Minibinder substitutions against a MarR-type helix-turn-helix domain

A tryptophan, with a phenylalanine next to it in the chain, is the landmark of this site on an HTH MarR-type domain-containing protein from Pseudomonadota. The rest of the site is largely helical, mixing nonpolar side chains with a histidine and several charged residues. The binder is a 69-residue minibinder with three helices. All structures and binding effects described here come from computer modelling, and none has been measured.

Target sequence: MNQKKGVSRTTEVRRIPHLNGPHELLELFYPIHYTVGMTIEDTLRSGKALNRHQTVIMWLIRSQGVDGKLMRRKFVEKAMMDWFEITSSSVSKALRAMSKPPLGLIQIMEDPDSGREKLIKLTPKGERFMLQMVTNGQALMRWAIDYMTPEEVDMGVHFLSLVARIFENAPRPREESDQDRTAPAR

Starting binder sequence: GDDDDRRMAFSAILLLAKAFAQVERLRESGLSRSEKRRRLRRFTKDTARATGVDRDTAAFYLMFADLFL

Modelled complex:
């Protein structure tokens, strides 16, 4: 994809419908994001088997745990608290719920090298759940790509890159914070 | 309001696109898989903060993009 000029236009390309373009463009992003976001979330949560924080905890263990299944509790807590700005007790509640029926996806156990430290380990059920979550996510993308030609993928990448550049610097009608904030009061 | 929702939706689609662009850069990088994951996580978190995308959306988009590192 060529992004030599994030904003490129000819006056002859714009038609009367494009006089309303920014409004219509924003209207399209909402249903697209809602549908895409819902689909990704539903896929990664296995249809709501987990709440959002529990889903992220499973992911965290996969991406940062030993062999993708064993992680110190304090590192899980630190990562969740840093990402979500939530309390240690909130993370502890999520972990306990994940360790008990009906979930039973993790086991909370003592670190043999430290009597005060806890380890989080995927149970066999948790390992199967993790494999299914990864499989479902990869299948979703493969399915979406199969509906598109390489040209359509390139067009989509180009379009999103262009939109990002145009609207990154666009003036906004939010008066108070933007107008009072900078020396070039615009 | 509806304008705030539309701006959030725009920023979220932008975040998803940027996360996949970062995945492509990281795949070309020669870095270890763990370093790639660390960089993608940091990039996605920083971008979401800068654009106002909520942490739940950012986390799920990160998790999805990470599948393709």
């Amino acid at each position: 994809m060529n992004q030599k000029k994030g904003v490129s236009r000819t006056t002859e390309v714009r038609r009367i419908p494009h006089l309303n373009g920014p409004h219509e463009l924003l209207e399209l992003f909402y249903p697209i994001h809602y549908t895409v976001g819902m689909t990704i979330e539903d896929t990664l949560r296995s249809g709501k088997a987990l709440n959002r924080h529990q889903t992220v905890i499973m992911w965290l263990i996969r991406s940062q745990g030993v062999d993708g299944k064993l992680m110190r509790r304090k590192f899980v807590e630190k990562a969740m608290m840093d990402w979500f700005e939530i309390t240690s007790s909130s993370v502890s509640k999520a972990l306990r719920a994940m360790s008990k029926p009906p979930l039973g996806l993790i086991q909370i156990m003592e670190d043999p090298d430290s009597g005060r430290e806890k380890l989080i380990k995927l149970t066999p059920k948790g390992e199967r759940f993790m494999l299914q979550m990864v499989t479902n996510g990869q299948a979703l993308m493969r399915w979406a790509i199969d509906y598109m030609t390489p040209e359509e993928v390139d067009m989509g990448v180009h379009f999103l890159s262009l939109v990002a550049r145009i609207f990154e610097n666009a003036p906004r009608p939010r008066e108070e914070s933007d107008q009072d904030r900078t020396a070039p009061a615009r | 309001g509806d304008d705030d929702d539309r701006r959030m939706a725009f920023s979220a689609i932008l975040l998803l696109a940027k996360a996949f662009a970062q995945v492509e850069r990281l795949r070309e990088s020669g870095l270890s898989r763990s370093e790639k994951r660390r960089r993608l996580r940091r990039f996605t978190k920083d971008t979401a903060r800068a654009t106002g995308v909520d942490r739940d959306t950012a986390a799920f988009y990160l998790m999805f993009a990470d599948l393709f590192l």

At the start, the binder's first helix lies against target Phe29, Tyr30 and His33, while its third runs from target Trp83 past Ile40 to Met141. Each round alters the working design, the best so far, and is judged against it.

Round 1. D46R is worth a look, because it is predicted to leave binding about where it is. Neither aspartate nor arginine at this second-helix position keeps contact with the target, which probably explains why reversing the charge matters so little. Binder Lys18 picks up target Ala164 without apparent benefit. Asp46 stays.

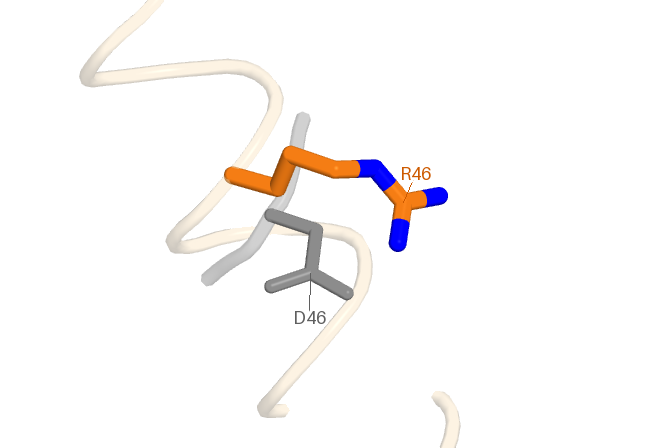
Close-up of D46R, with no target residue near enough to draw; close-ups show the old side chain in gray, the new one in orange and target residues in blue. Dashes in these pictures mark polar contacts in a single prediction; the description keeps to bonds found in a majority of the models.

Round 2. In comparison to the working design, the binder carrying D4E shows essentially no change in predicted affinity. The substitution lengthens an acidic side chain at the start of the first helix, and neither version settles against the target. Far away, binder Phe68 adds a contact with target Gln138. Asp4 is retained.

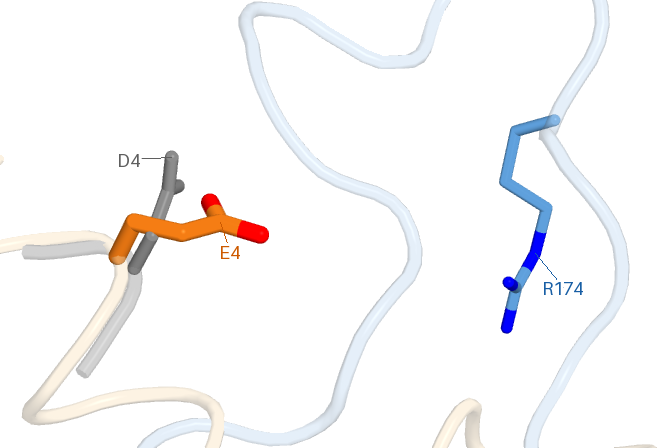
Close-up of D4E with target Arg174.

Round 3. In the presence of L16V/Y61G, modelled binding appears greatly diminished, and the binder can no longer be placed reliably. Binder Leu16 only grazes target Val36 and Ile40, but Tyr61, in the third helix, hydrogen-bonds to target His33 and rests against His33, Gly37 and Ile40. Glycine removes that whole side chain and tends to loosen a helix. It is the likelier cause, although the substitutions are not separated here. Both are dropped.

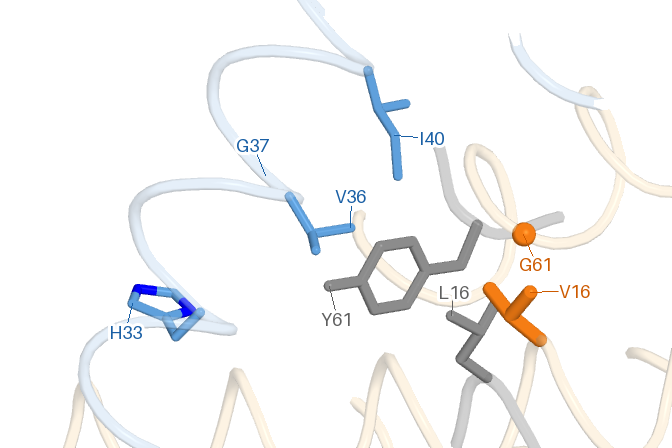
Close-up of L16V/Y61G with target His33, Val36, Gly37 and Ile40.

Round 4. A59V, when placed in the working design, favorably shifts predicted binding. In the third helix, binder Ala59 touches target Trp83 and Phe84; valine keeps both and also reaches Val56, plausibly filling spare room among these nonpolar groups. Binder Leu62 and Asp66 now engage target Trp59, by packing and a hydrogen bond respectively. Binder Arg55 gives up its salt bridge to target Glu85 and gains a hydrogen bond to the Asp82 backbone. A59V is carried forward.

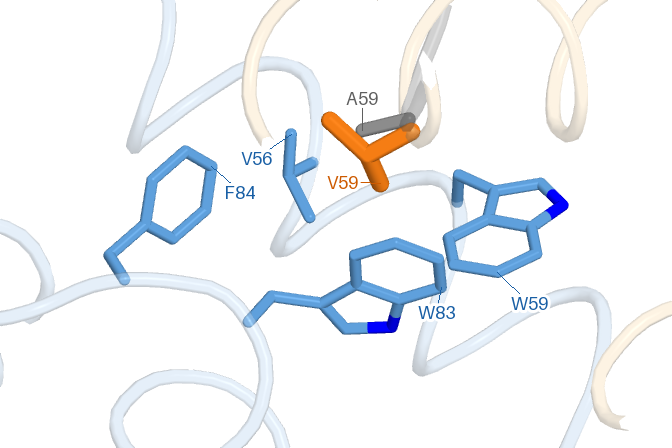
Close-up of A59V with target Val56, Trp59, Trp83 and Phe84.

Round 5. When you put F10W/D56E into the binder, predicted affinity holds. Binder Phe10, in the first helix, sits among target Leu26, Phe29, Val163 and Phe167. Tryptophan trades the last two for Leu25, so the larger ring seems to be accommodated in a different position. Binder Glu56 preserves the aspartate's salt bridge to target Arg52, as its matching charge would suggest. Neither substitution is kept.

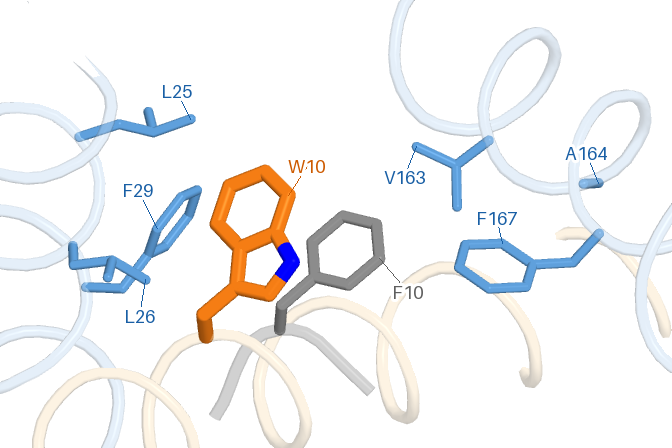
Close-up of F10W with target Leu25, Leu26, Phe29, Val163, Ala164 and Phe167.

Round 6. For modelled binding, D5E/F68M is harmful. Both new side chains keep the old partners: target Tyr30 for binder position 5, and Gln138 and Met141 for position 68. The losses lie elsewhere, as binder Phe10 leaves target Leu26 and Phe167, and Tyr61 leaves Gly37. A flexible methionine may brace the end of the third helix less well than a ring, but the cost cannot be assigned to either substitution. The working design is unchanged.

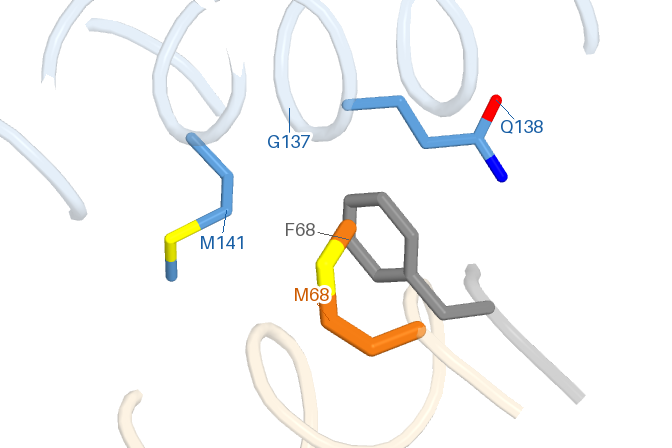
Close-up of F68M with target Gly137, Gln138 and Met141.

Round 7. I13V/L62D is worth a look, because it is predicted to impair binding severely. Binder Val13 retains the isoleucine's contacts with target Phe29, Ile32 and His33. Binder Asp62, however, abandons the leucine's packing against target Trp59 and Trp83, and the hydrogen bond from binder Asp66 to Trp59 goes too. A short, charged side chain is a poor cover for indole rings, which points to L62D without excluding a share for I13V. Both are discarded.

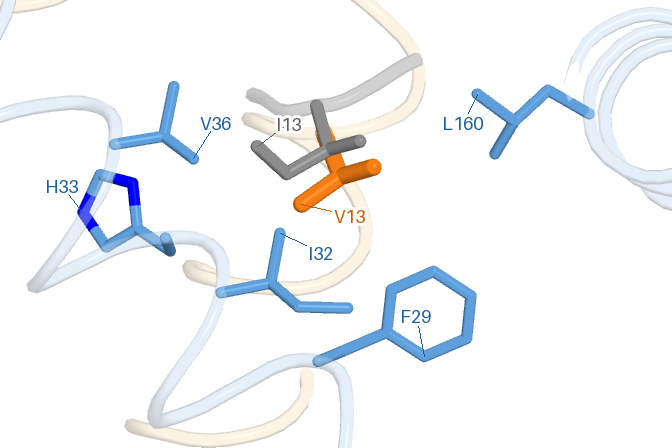
Close-up of I13V with target Phe29, Ile32, His33, Val36 and Leu160.

Round 8. In comparison to the working design, the binder carrying F20I/G52F shows a large loss of predicted affinity. Binder Phe20 reaches from the first helix to target Met141, and the shorter isoleucine loses that contact. Position 52, in the loop before the binder's third helix, has no lasting target contact in either form. Its glycine may permit a turn that phenylalanine strains, so the damage could lie in the fold, the interface or both. Neither is adopted.

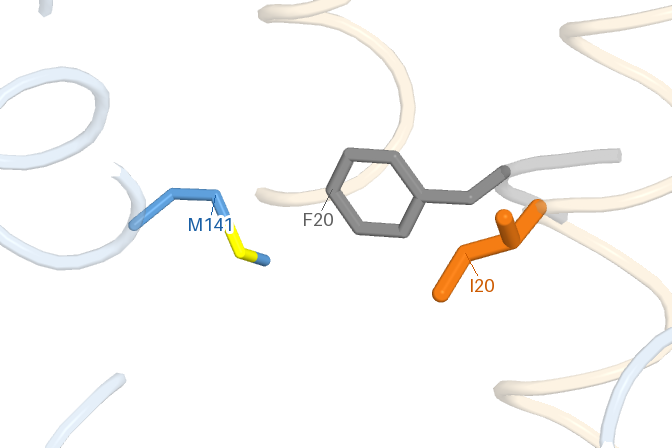
Close-up of F20I with target Met141.

Round 9. In the presence of F64L, computed binding appears diminished. Binder Phe64, in the third helix, lies against target Ile40, Gly137, Leu140 and Met141. Leucine remains nonpolar but no longer reaches Leu140, and binder Tyr61 slips off target Gly37. In this design, leucine seems to fit the hollow less well than the flat ring. Phe64 stays.

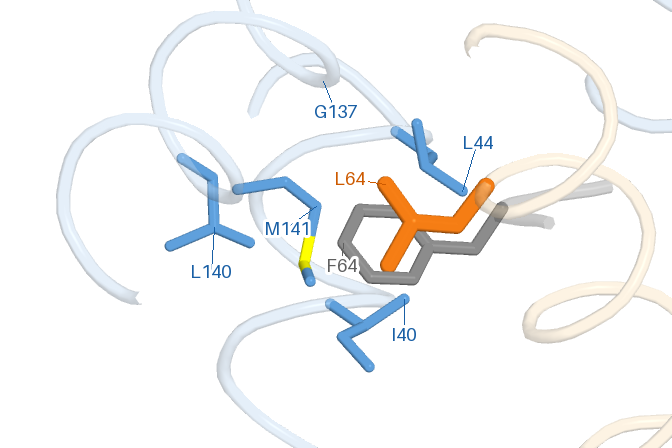
Close-up of F64L with target Ile40, Leu44, Gly137, Leu140 and Met141.

Round 10. K18Q, when placed in the working design, shifts predicted binding for the better. Binder Lys18, in the first helix, merely brushes target Glu168, whereas glutamine settles against Ala164. A neutral side chain may be easier to shield from water there. The contacts explain this only partly, since lysine also reaches Ala164 in round 1 without a gain, and binder Arg55 now loses its hydrogen bond to target Asp82. K18Q joins the working design.

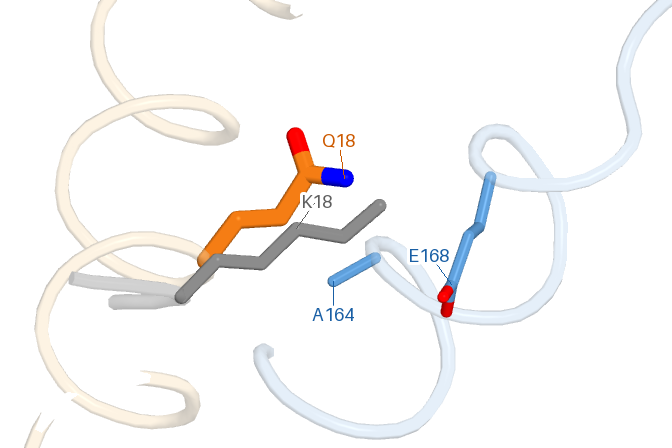
Close-up of K18Q with target Ala164 and Glu168.

Round 11. When you put R41N into the binder, expected affinity holds about level. Binder Arg41, in the second helix, leans on target Gln64; the shorter asparagine hardly meets Gln64 or Trp83. Binder Arg55 regains its hydrogen bond to the target Asp82 backbone. These polar contacts appear to count for little, or to offset each other. Arg41 remains.

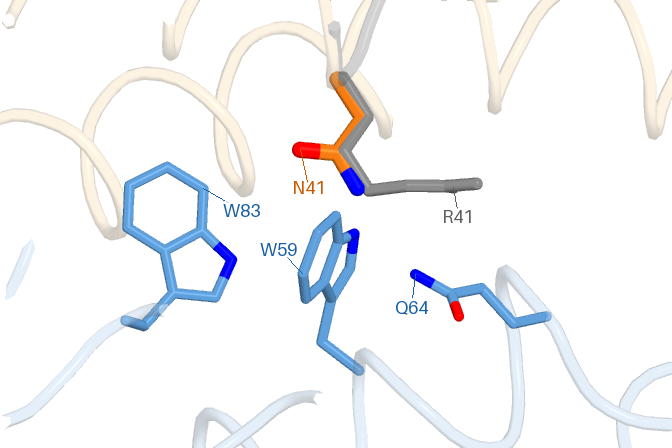
Close-up of R41N with target Trp59, Gln64 and Trp83.

Round 12. For predicted binding, F10L/F64T is essentially inconsequential. Binder Leu10 keeps target Phe29 and Phe167 but loses Leu26 and Val163, while Thr64 keeps only Met141. Elsewhere, binder Asp56 gains target Phe84, Phe60 exchanges Arg45 for Val56, and Tyr61 stops packing against His33. The contacts do not explain why this is tolerated when F64L is not, and size alone cannot be the rule at position 64. The pair is not kept.

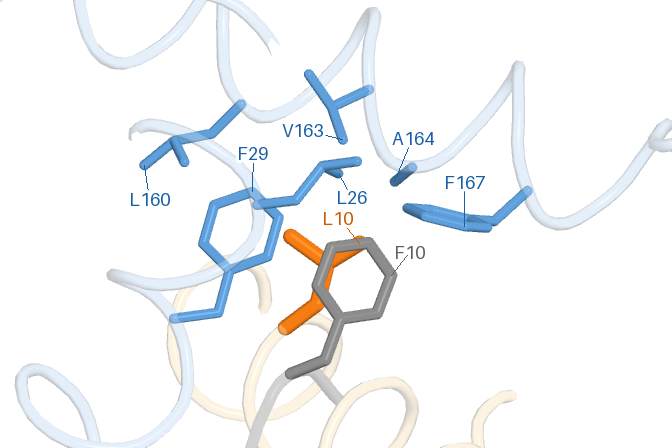
Close-up of F10L with target Leu26, Phe29, Leu160, Val163, Ala164 and Phe167.

Round 13. R55K/L67F is worth a look, because it is predicted to improve binding. Near the end of the third helix, binder Leu67 touches target Val134 and Gly137. Phenylalanine instead spans Leu44, Met130, Met133 and Val134, preserving the backbone hydrogen bond to Gln138; methionines are pliable partners that suit an aromatic ring. At the helix's other end, Lys55 packs against target Trp83 and hydrogen-bonds to the Asp82 backbone, where arginine makes only glancing contact. Either could supply the gain, and both are carried forward.

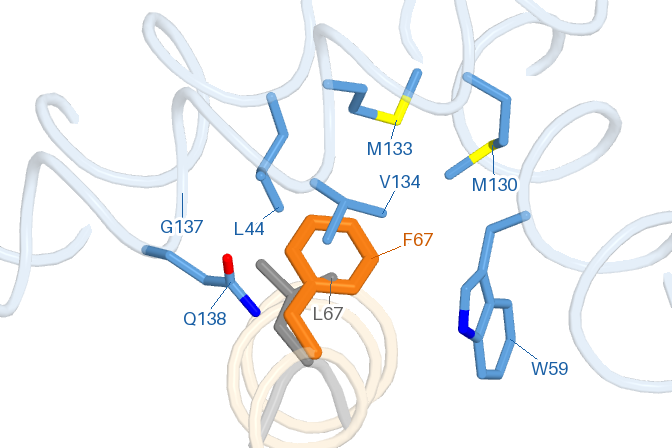
Close-up of L67F with target Leu44, Trp59, Met130, Met133, Val134 and Gln138.

Round 14. In comparison to the working design, the binder carrying R6D/D54P shows a gain in predicted affinity. The contacts hardly account for it. Binder Asp6 replaces a salt bridge to target Glu27 with a like-charge pairing, Asp56 loses its salt bridge to target Arg52, and loop position 54 stays clear of the target. In return, binder Asp5 meets target Tyr30, Ala9 meets Phe29, and Arg41 hydrogen-bonds to the Ser63 backbone. Aspartate might stabilize the start of the first helix, or proline stiffen the entry to the third. Both enter the working design.

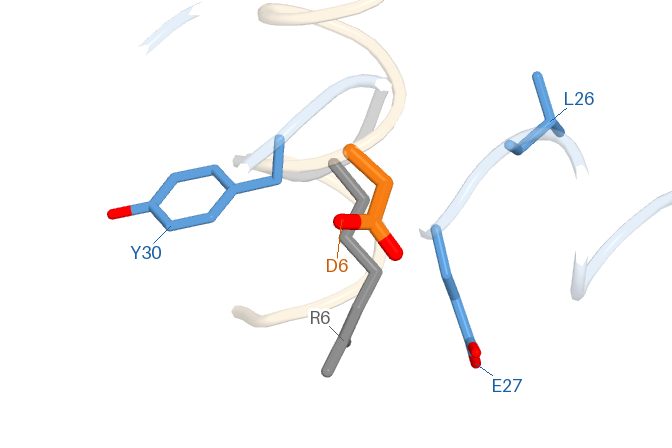
Close-up of R6D with target Leu26, Glu27 and Tyr30.

Round 15. In the presence of V59W/F67M, modelled binding appears sharply diminished. The binder's new tryptophan keeps the valine's partners and adds target Phe84, but binder Thr44 loses target Trp59 and Trp83, and Ala48 loses Trp83. The bulky ring may wedge the second helix away. Meanwhile binder Met67 gives up target Met130 and Met133 for Trp59 and Gly137. Either change could be costly, and new polar contacts from binder Arg37, Lys45 and Lys55 do not compensate. Both are dropped.

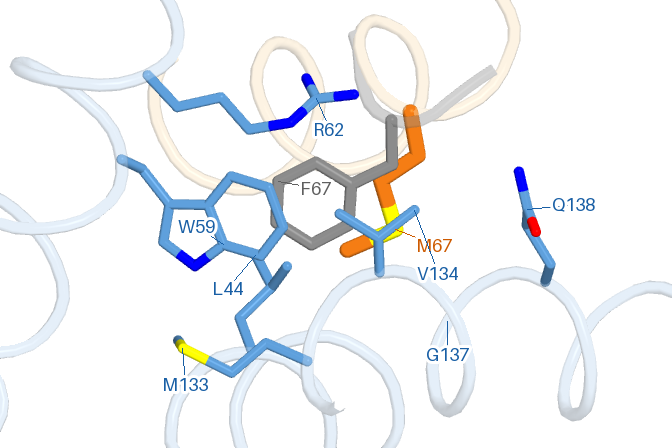
Close-up of F67M with target Leu44, Trp59, Arg62, Met133, Val134 and Gln138.

Round 16. F10L, when placed in the working design, leaves predicted binding about where it was. Binder Leu10 still meets target Leu26, Phe29 and Phe167, losing only Val163. Together with rounds 5 and 12, this suggests that the patch accepts sizeable nonpolar side chains of several shapes. Phe10 is retained.

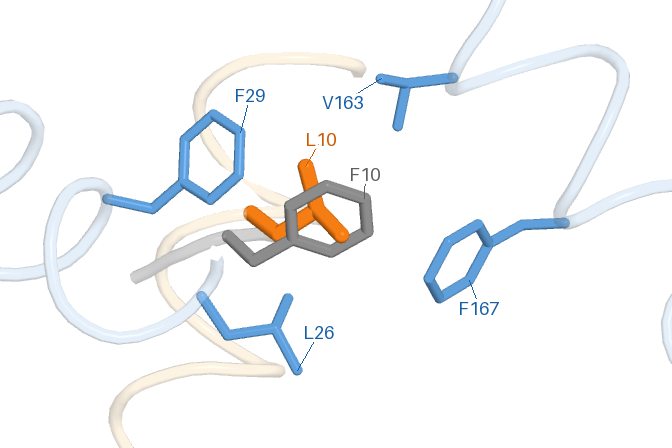
Close-up of F10L with target Leu26, Phe29, Val163 and Phe167.

Round 17. When you put F10W/F64P into the binder, predicted affinity falls steeply, and no dependable binding arrangement emerges. Tryptophan at binder position 10 is tolerated in round 5, so suspicion falls on proline. It removes the ring lying against target Ile40, Leu44, Gly137, Leu140 and Met141. Unlike threonine or leucine, it also lacks the backbone hydrogen that a helix needs, and probably distorts the third helix. Neither substitution is kept.

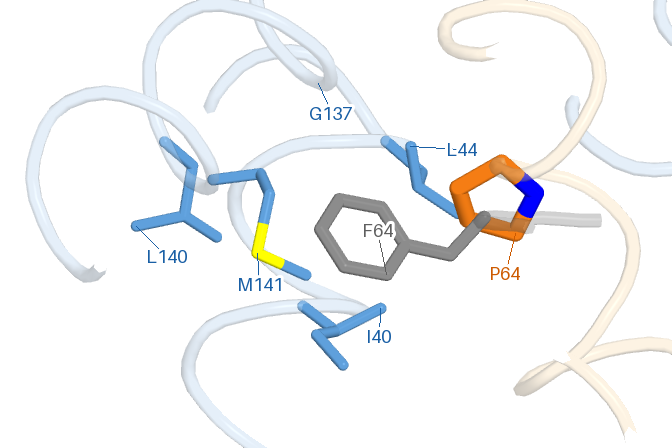
Close-up of F64P, laid onto the earlier design's pose, with target Ile40, Leu44, Gly137, Leu140 and Met141.

Round 18. For computed binding, Y61L is very harmful, leaving the binder's placement uncertain. Binder Tyr61 packs against target His33, Gly37 and Ile40, and hydrogen-bonds to His33 and to the backbone at His33 and Gly37. Leucine suits a helix and is nonpolar, but has neither the flat ring nor the hydroxyl. This single substitution supports the reading of round 3, though it cannot say which feature matters more. Tyr61 stays.

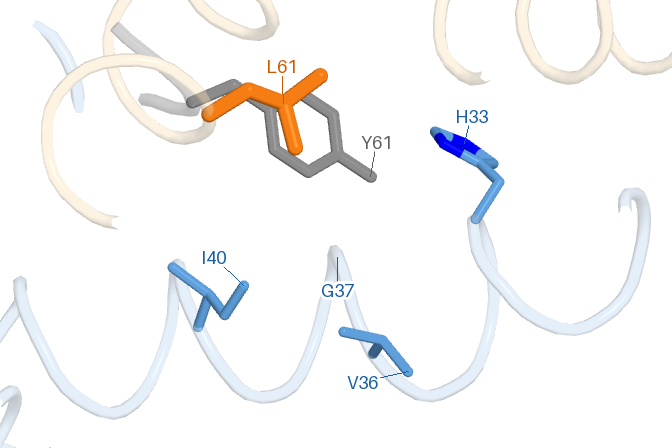
Close-up of Y61L with target His33, Val36, Gly37 and Ile40.

The best design overall is the one from round 14, carrying R6D/K18Q/D54P/R55K/A59V/L67F. It is predicted to bind far better than the starting design, and its interface is modelled with confidence.

Final binder sequence: GDDDDDRMAFSAILLLAQAFAQVERLRESGLSRSEKRRRLRRFTKDTARATGVPKDTAVFYLMFADFFL

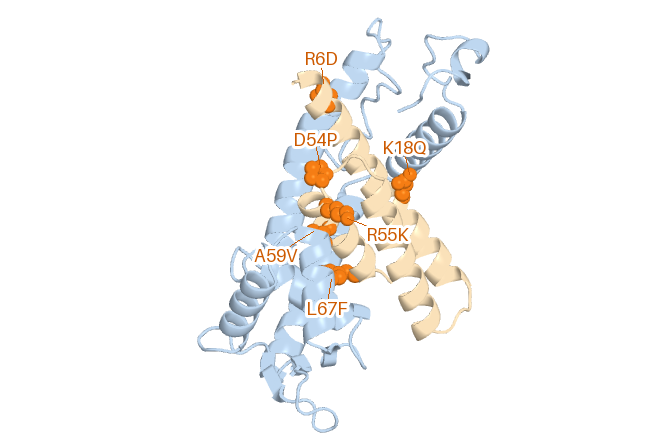
The whole final complex, with the target in pale blue, the binder in pale orange and side chains that differ from the start as orange spheres.

The predictions favor a binder whose third helix carries most of the interface. The clearest preference is for Tyr61, with its ring and hydroxyl, against target His33, Gly37 and Ile40. Around target Val56, Trp59 and Trp83, they favor compact nonpolar packing from binder Val59 and Leu62, alongside Phe60 and Met63, which were never varied. Toward the helix's end, they favor Phe67 among target Leu44, Met130 and Met133, and Phe64 and Phe68 beside target Met141. The evidence for positions 62, 67 and 68 comes from paired substitutions, and threonine at 64 is tolerated in one pairing.

On the first helix, the predictions favor a sizeable nonpolar residue at position 10 facing target Phe29, glutamine over lysine at 18, and keeping Ile13 and Phe20. Binder positions 4, 41 and 46 look permissive, and the salt bridges to target Glu27, Arg52 and Glu85 appear dispensable. The clearest thing to avoid is replacing Tyr61. Paired results also warn against proline within the third helix, an acid at 62, tryptophan at 59 and a bulky residue in place of the binder's loop Gly52.